# Tuning a minibinder against a right-handed beta helix

The target is a right-handed beta helix domain-containing protein from Methanobrevibacter cuticularis, possibly just one domain of it: MIKSKTNGIIGHGNQNLFSKNRVSGNRIYGIQSSGNKNIISKNIANKNKHHGIKINGDKNKVTGNFARLCRIHGMKIEGDHNTVTGNKLGKKLNKRICVYGYKNNIKKNKA

The starting design is a 76-residue minibinder: MKISKDLKLSKDTRKLLKKALKLSKKGIKKVKGSFLTKGKIIEYEVDIKKLDKDYYSVEFSNPKTGNSFSINFKKV

Folding the sequences together gives this model.
């Protein structure tokens, strides 16, 4: 691989807010966030080569984002007690969202 | 510096990135902004790296908390 494209926005830490960004067409992730109690809201992360939005951590809120036409999943969530609501992730159910962890609140996500 | 249309940053993020890039041309690797903390002014340490032809990464680090974030973008 001669040239590599990485994530669009990469966050590390807690209690960060990533809102209203358009991060589309990246080679891996649109937005990657690691840590707890972060808010990822109202972003557009379409057409990314892996996932639109990748979350590692607990008690994060992922709301109102678009992550359509991503190659693997619109979103991938690894952690506990995360809230993932009101996102638009594409029509294929098995590619819409992937969640590992306990007590995550996943609801009202649409195509 | 122009960024491809696939990355349209929020107003606060765009302001912080533009300021960091301007100061970096003057050799300054620190920038102050209220991003991510709702009105709290944070002095970020800034690291700019060329990833590939036309691709850049700007990392903002808060040494007091250990929080950081990076913005990767294509210059057009």
């Amino acid at each position: 691989m001669i040239k590599s494209k990485t994530n669009g926005i990469i966050g590390h830490g807690n209690q960060n807010l990533f809102s209203k960004n358009r991060v589309s067409g990246n080679r891996i992730y649109g937005i990657q966030s690691s840590g707890n109690k972060n808010i990822i809201s109202k972003n557009i992360a379409n057409k990314n080569k892996h996932h639109g939005i990748k979350i590692n951590g607990d008690k994060n809120k992922v709301t109102g984002n678009f992550a359509r036409l991503c190659r693997i999943h619109g979103m991938k969530i690894e952690g506990d007690h995360n809230t993932v609501t009101g996102n638009k992730l594409g029509k294929k159910l098995n590619k819409r969202i992937c969640v590992y962890g306990y007590k995550n609140n996943i609801k009202k996500n649409k195509a | 510096m122009k960024i491809s249309k696939d990355l349209k940053l929020s107003k606060d993020t765009r302001k912080l990135l533009k300021k960091a890039l301007k100061l970096s041309k003057k050799g300054i690797k620190k920038v102050k902004g209220s991003f991510l903390t709702k009105g709290k002014i944070i002095e970020y340490e800034v690291d700019i790296k060329k990833l590939d032809k036309d691709y850049y990464s700007v990392e903002f680090s808060n040494p007091k908390t250990g929080n950081s974030f990076s913005i990767n973008f294509k210059k057009v």

The site lies near the target's N-terminus. The binder's N-terminal loop runs along target Lys20 to Ser24, while its fourth strand pairs backbone to backbone with target Gly8, Ile10 and His12. Nothing here has been assayed, so all structures and effects on binding are model predictions.

Each mutant is built on the best design so far, the template, and compared with it. Its changes carry forward only if it becomes the new template.

## The N-terminal loop and the fourth strand

Changing binder Ser10 to Asn gives a large predicted gain. Serine already rests against target Lys20 and hydrogen bonds through its backbone to target Asn21. Asparagine keeps those contacts and adds a hydrogen bond to the backbone of target Ser19, probably thanks to the longer reach of its amide. Binder Asn72 also gains a backbone hydrogen bond to target Arg27. This mutant becomes the template.

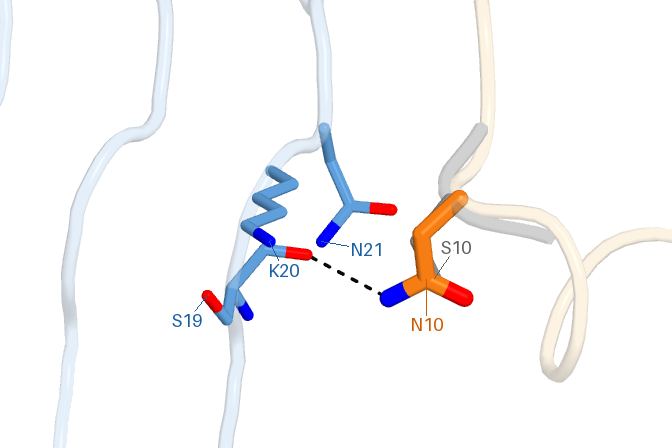
Binder Ser10 to Asn beside target Ser19, Lys20 and Asn21, with the old side chain gray, the new one orange and target residues blue. Only one of the repeated predictions is pictured each time, with dashes for its possible hydrogen bonds; the text counts only contacts that most of the models share.

Binder Asp6 to Pro together with Asn72 to Pro is computed to be highly unfavorable. The original residues form backbone hydrogen bonds with target Ser24 and Gly8, respectively, and Asp6 has a salt bridge to target Arg27. The mutant cannot be placed reliably on the target. Proline lacks a backbone NH and restricts the chain, so either change could disrupt the pairing.

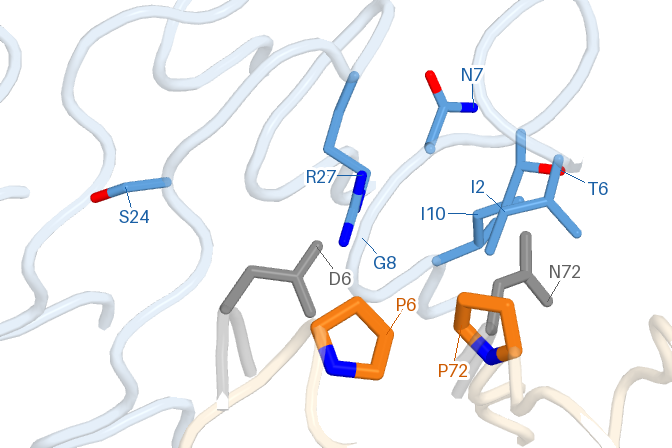
Binder Asp6 to Pro and Asn72 to Pro, with target Asn7, Gly8, Ser24 and Arg27.

## The second strand

With binder Leu51 changed to Ile, predicted affinity is about the same. Leucine has no consistent contact with the target, while isoleucine leans on target Lys5. That extra touch appears to be worth little, and the template keeps leucine.

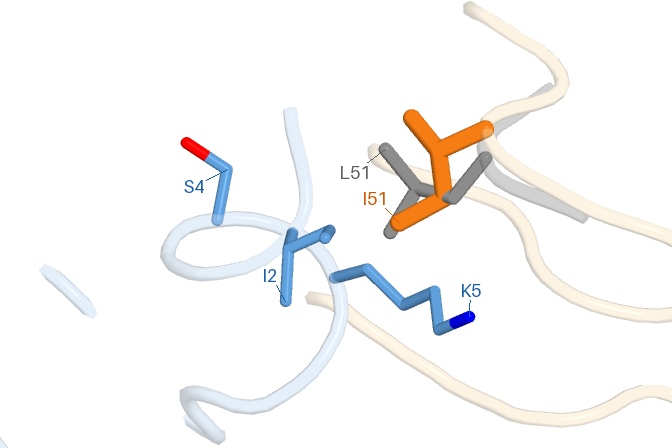
Binder Leu51 to Ile near target Ile2, Ser4 and Lys5.

Next door, binder Asp52 to Asn is computed to be neutral. Aspartate only grazes target Lys3 and Ser4, and asparagine only grazes target Lys5. With so little contact in this template, the charge seems dispensable. The template is unchanged.

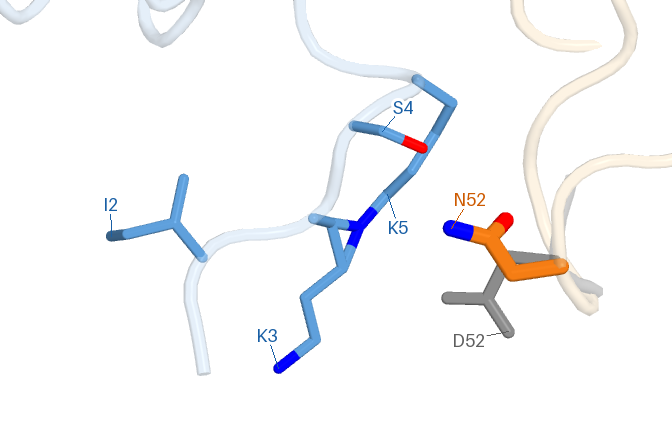
Binder Asp52 to Asn near target Lys3, Ser4 and Lys5.

## Side chains along the paired backbones

Pairing binder Lys8 to Leu with Ser68 to Leu produces a predicted loss. Position 8 keeps its backbone pairing and side-chain contact with target Arg22. Position 68 stays paired with target His12 and now lies against it too. The contacts do not explain the loss, though either leucine may be poorly suited to such polar surroundings.

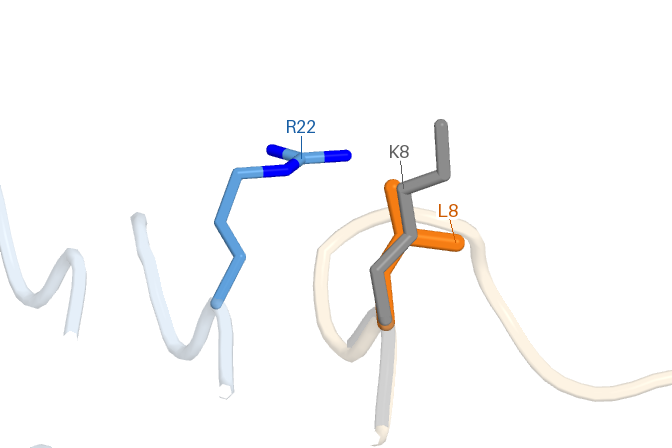
Binder Lys8 to Leu beside target Arg22.

Binder Asn67 to Gln is predicted to impair binding. Asparagine sits against target Gly13 and hydrogen bonds to the backbone of target Asn14. Glutamine keeps that bond and reaches target Asn16, but leaves Gly13, while binder Asn72 loses its hydrogen bond to target Thr6. The extra methylene may spoil a close fit against this target loop.

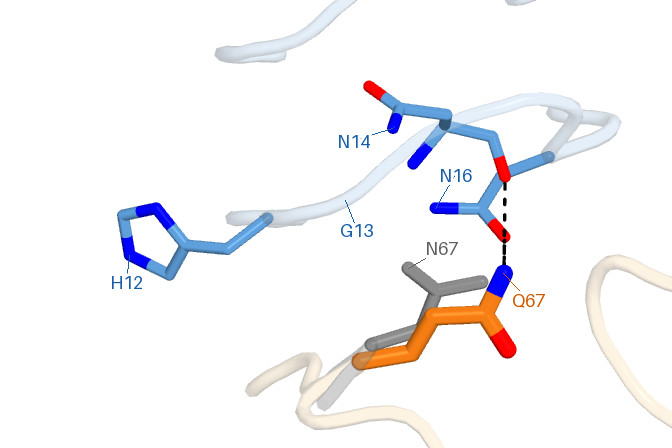
Binder Asn67 to Gln with target Gly13, Asn14 and Asn16.

When binder Asn10 is changed to Asp, predicted affinity is lower. The contacts with target Lys20 and Asn21 survive, but the bond to the Ser19 backbone disappears, as does the bond from binder Asn72 to target Thr6. Aspartate has asparagine's shape without its side-chain hydrogen bond donor. Since serine also misses Ser19, this position seems to need both reach and a donor.

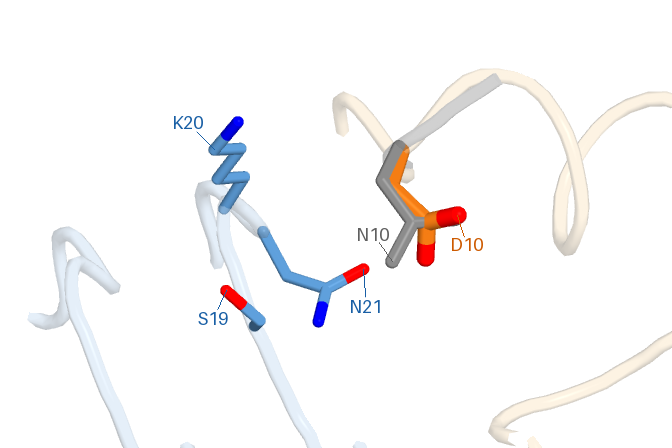
Binder Asn10 to Asp beside target Ser19, Lys20 and Asn21.

Combining binder Asp6 to Ser with Phe69 to Tyr brings a large predicted loss. Serine trades the salt bridge with target Arg27 for a hydrogen bond and gives up the backbone pairing with target Ser24. Tyrosine keeps phenylalanine's contact with target Phe18 and adds Ile9, bringing a hydroxyl toward nonpolar residues. Binder Asn72 again lets go of target Thr6. A weakened loop anchor is a plausible cause, but the tyrosine may contribute.

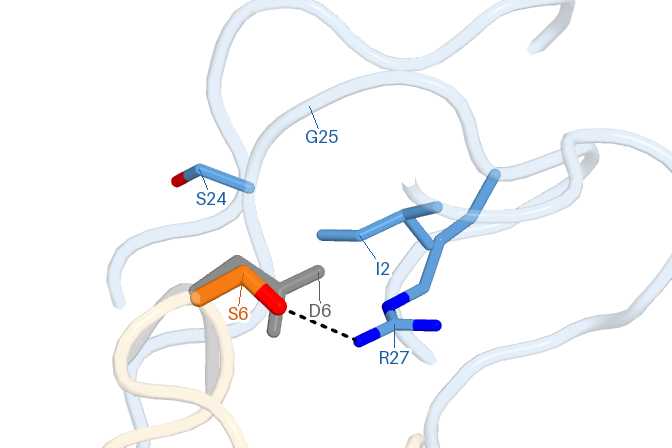
Binder Asp6 to Ser with target Ser24, Gly25 and Arg27.

The mutant with binder Ser70 changed to Asn ranks lower. Both residues pair with target Ile10 through the backbone, so the contacts offer no explanation. Asparagine's generally modest preference for strands is one possibility.

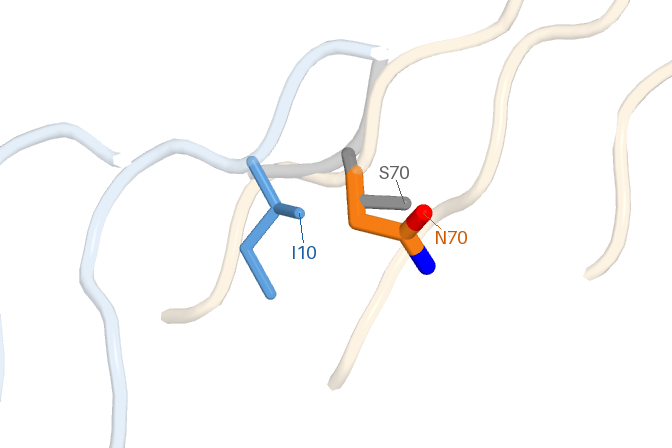
Binder Ser70 to Asn opposite target Ile10.

Changing binder Leu7 to Arg is computed to be unfavorable. Arginine keeps leucine's contact with target Val23 and adds hydrogen bonds to target Asn26 and the Ser24 backbone. However, binder Asp6 loses its salt bridge with target Arg27, and binder Asn72 loses its bonds to target Thr6 and Arg27. A positive charge near Arg27 may disturb more than its new bonds repay.

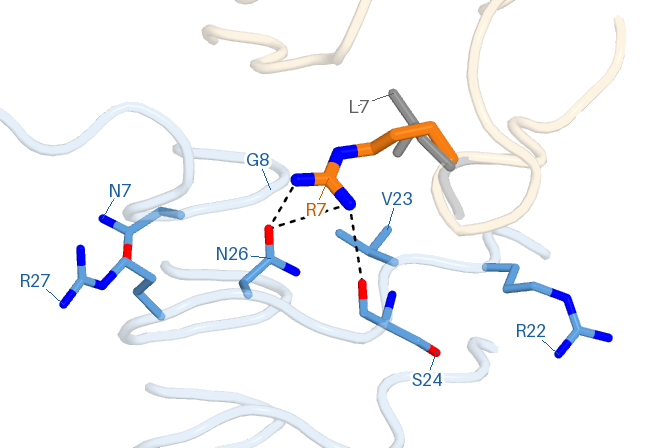
Binder Leu7 to Arg with target Val23, Ser24, Asn26 and Arg27.

## The fourth strand and the binder's loops

Binder Phe69 to Leu plus Lys74 to Glu is predicted to improve binding. Leucine touches both Ile9 and Phe18 of the target, where phenylalanine touches only Phe18. Lys74 has no lasting partner, whereas glutamate forms a salt bridge with target Lys5, as binder Asp6 now does too. Both a nonpolar fit and an acid near this lysine-rich stretch make chemical sense, but their effects cannot be separated. The pair enters the template.

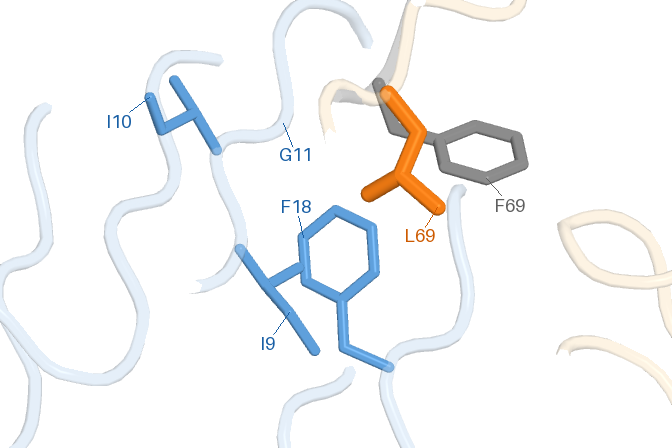
Binder Phe69 to Leu with target Ile9, Ile10 and Phe18.

Binder Thr37 to Pro with Ser70 to Glu yields a predicted gain. Proline brushes target Gln15, where threonine has no regular contact. Glutamate preserves the backbone pairing with target Ile10 and also lies against that residue, perhaps using the longer carbon stem that serine and asparagine lack. Meanwhile, binder Leu36 loses contacts with target Leu17 and Phe18, and binder Asp6 releases target Lys5. Either change could be responsible, and both are carried forward.

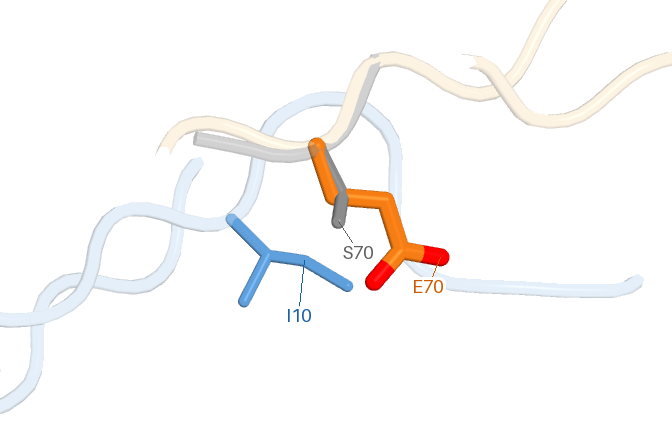
Binder Ser70 to Glu opposite target Ile10.

Changing binder Lys38 to Asp lowers predicted affinity. Neither residue engages the target consistently, and neighboring binder Phe35 and Pro37 actually gain contacts, with target Leu17 and with Asn16 and Ile39, respectively. The loop appears to shift, but these contacts do not account for the loss.

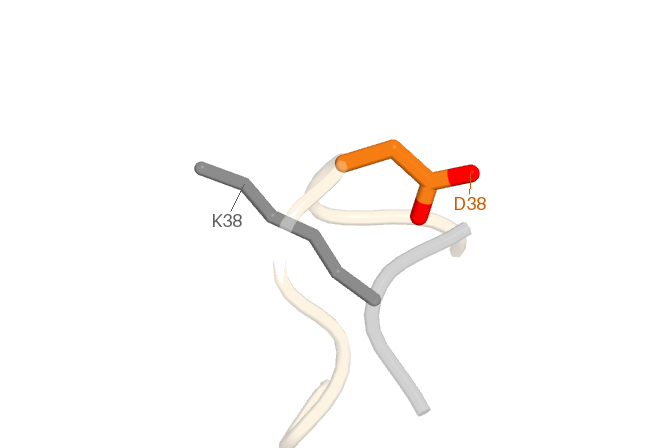
Binder Lys38 to Asp, with the old binder laid onto the new pose and no target residue close enough to draw.

A mutant carrying binder Lys5 to Phe and Glu70 to Ser ranks far lower. In the template, the backbone of binder Lys5 hydrogen bonds to target Arg22, and Glu70 lies against target Ile10. The mutant has no trustworthy binding arrangement, so its contacts cannot be compared. Earlier templates dock with Ser70, which casts some suspicion on the phenylalanine without isolating it.

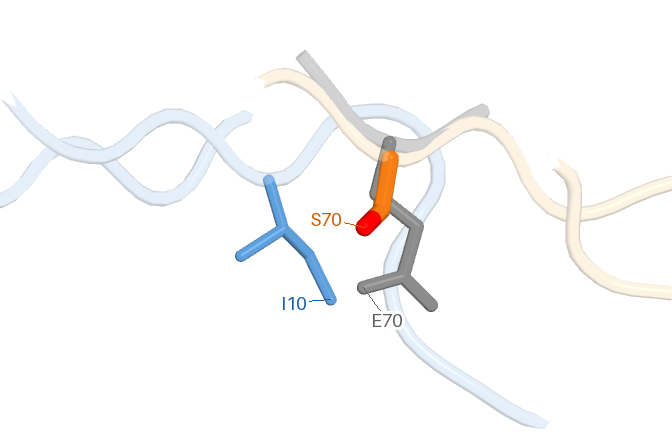
Binder Glu70 to Ser with target Ile10.

For binder Asn67 to His, predicted affinity is much lower. In the current template, asparagine contacts target Gly13, the Asn14 backbone and Asn16. Histidine holds on to Gly13 and Asn14 but loses the hydrogen bond to Asn16. Glutamine makes that bond and still ranks lower, so the likelier requirement is a compact amide that fits the whole loop at once.

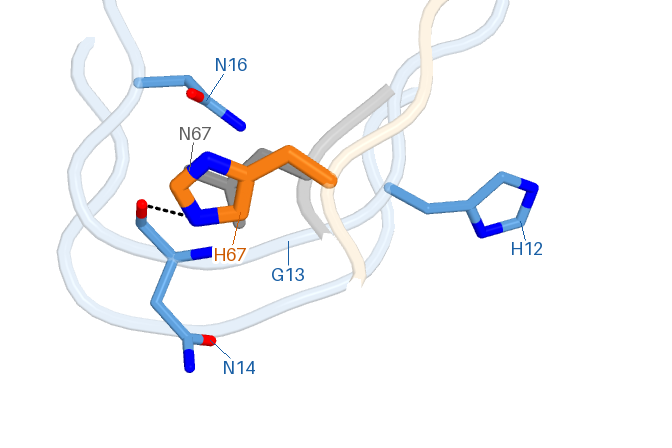
Binder Asn67 to His with target Gly13, Asn14 and Asn16.

Binder Ser4 to Ala comes with a predicted loss. Neither side chain has a stable contact with the target, leaving the result unexplained at the interface. The hydroxyl might help shape the binder's own loop.

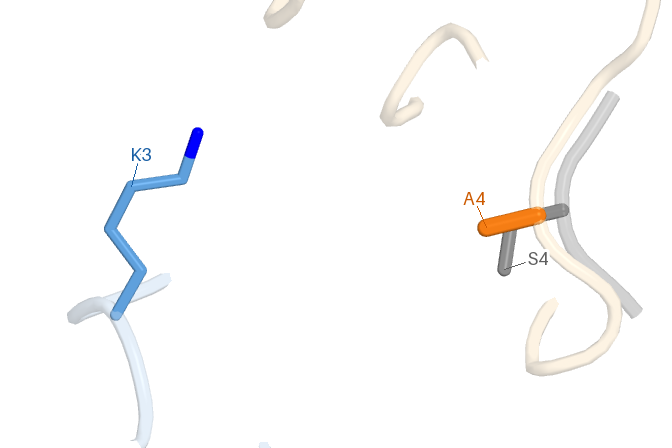
Binder Ser4 to Ala near target Lys3.

Binder Asp54 to Asn is computed to be favorable. This loop position has no persistent target contact before or after, so the contacts give no reason for the gain. Removing the charge may act indirectly, perhaps on the loop leading into the third strand. Asn54 joins the template.

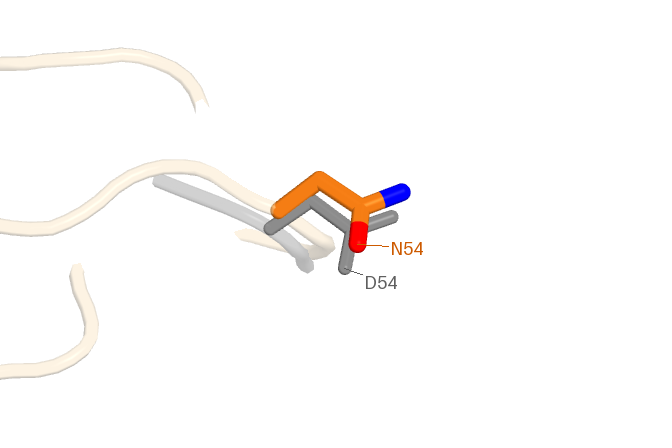
Binder Asp54 to Asn, with no target residue close enough to draw.

## Strands near the target's N-terminus

Binder Glu70 to Ser together with Asn72 to Ser is predicted to impair binding severely. The backbone pairing with target Ile10 and Gly8 holds, and Ser72 keeps the bond to target Asn7 while gaining one to Arg27. Position 70, however, loses its side-chain contact with Ile10. Binder Asp6 swaps target Lys3 for Lys5, and binder Tyr55 moves from target Ile2 and Lys3 toward Lys5. Backbone pairing alone seems insufficient, though neither serine can be singled out.

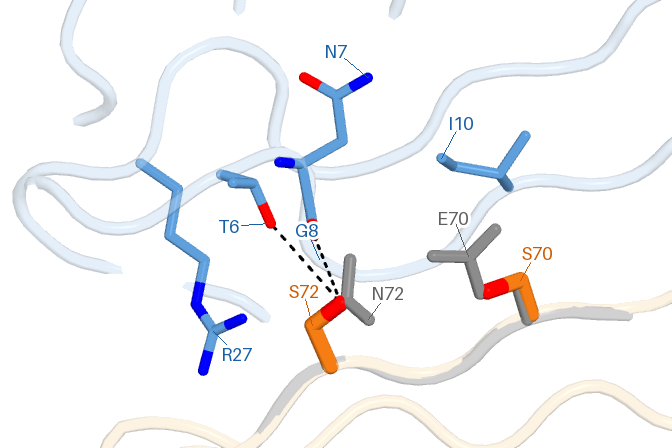
Binder Glu70 to Ser and Asn72 to Ser, with target Asn7, Gly8, Ile10 and Arg27.

Predicted affinity is lower with binder Leu36 to Val and Tyr55 to Trp. Valine settles against target Leu17, where leucine only skims Asn16 and Phe18. Tyrosine nestles among target Ile2, Lys3 and Thr6 and hydrogen bonds to Thr6, whereas tryptophan lies against target Arg27 instead. Binder Asp6 also loses target Lys3, and binder Asp52 loses target Ile2. The larger ring may fit this corner poorly, although the valine could share the cost.

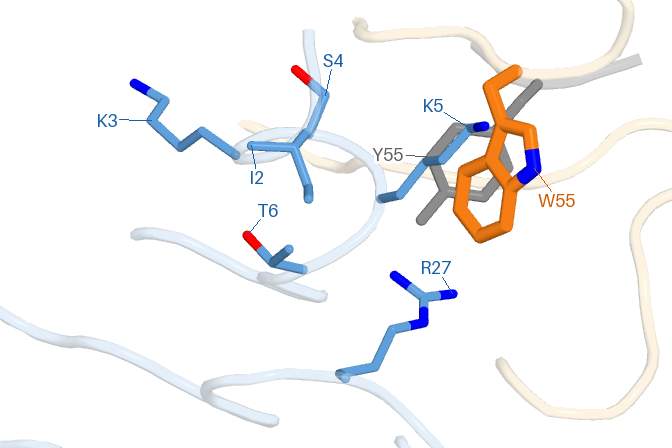
Binder Tyr55 to Trp with target Ile2, Lys3, Thr6 and Arg27.

## The whole interface

The best design is the template that acquires Asn54, and it carries Ser10 to Asn, Thr37 to Pro, Asp54 to Asn, Phe69 to Leu, Ser70 to Glu and Lys74 to Glu. It ranks far higher than the start, with a confidently predicted interface: MKISKDLKLNKDTRKLLKKALKLSKKGIKKVKGSFLPKGKIIEYEVDIKKLDKNYYSVEFSNPKTGNSLEINFEKV

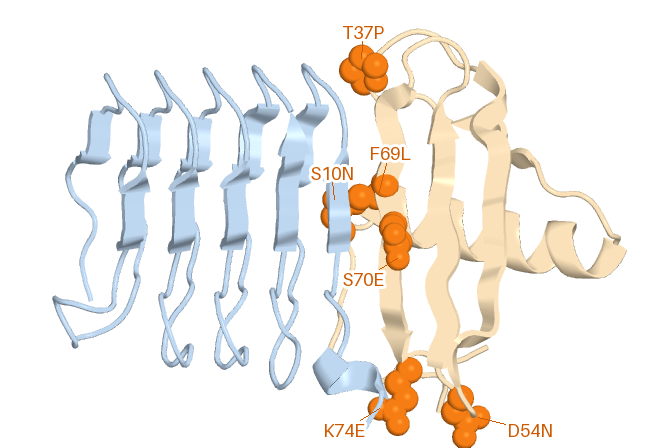
The final complex, with the target pale blue, the binder pale orange and the side chains that differ from the start as orange spheres.

The predictions favor a binder that pairs with two stretches of target backbone. Binder positions 6 and 8 meet target Ser24 and Arg22, while positions 68, 70 and 72 meet target His12, Ile10 and Gly8. The clearest side-chain preferences are for asparagine at binder position 10, bonding to the target Ser19 backbone, and at 67, fitting target Gly13, Asn14 and Asn16.

Nonpolar contact comes from binder leucines 7, 9 and 69, against target Val23, Ile9 and Phe18, respectively. Acids suit the target's basic residues in the final model, where binder Asp6 bridges to Lys3 and Arg27, and binder Glu74 now to Lys3. Binder Glu70 lies along target Ile10, and binder Tyr55 covers target Ile2, Lys3 and Thr6. Support for the residues at 6, 55, 69, 70 and 74 comes only from paired changes, and Leu9 is never varied.

In the binder, the predictions argue against glutamine or histidine at 67, aspartate at 10, arginine at 7, asparagine at 70 and, less certainly, proline in the paired segments. They also favor Ser4, Lys38 and Asn54 for reasons the contacts do not reveal. Overall, they favor side chains that fit while preserving their neighbors' contacts, since several mutants add a contact and still rank lower.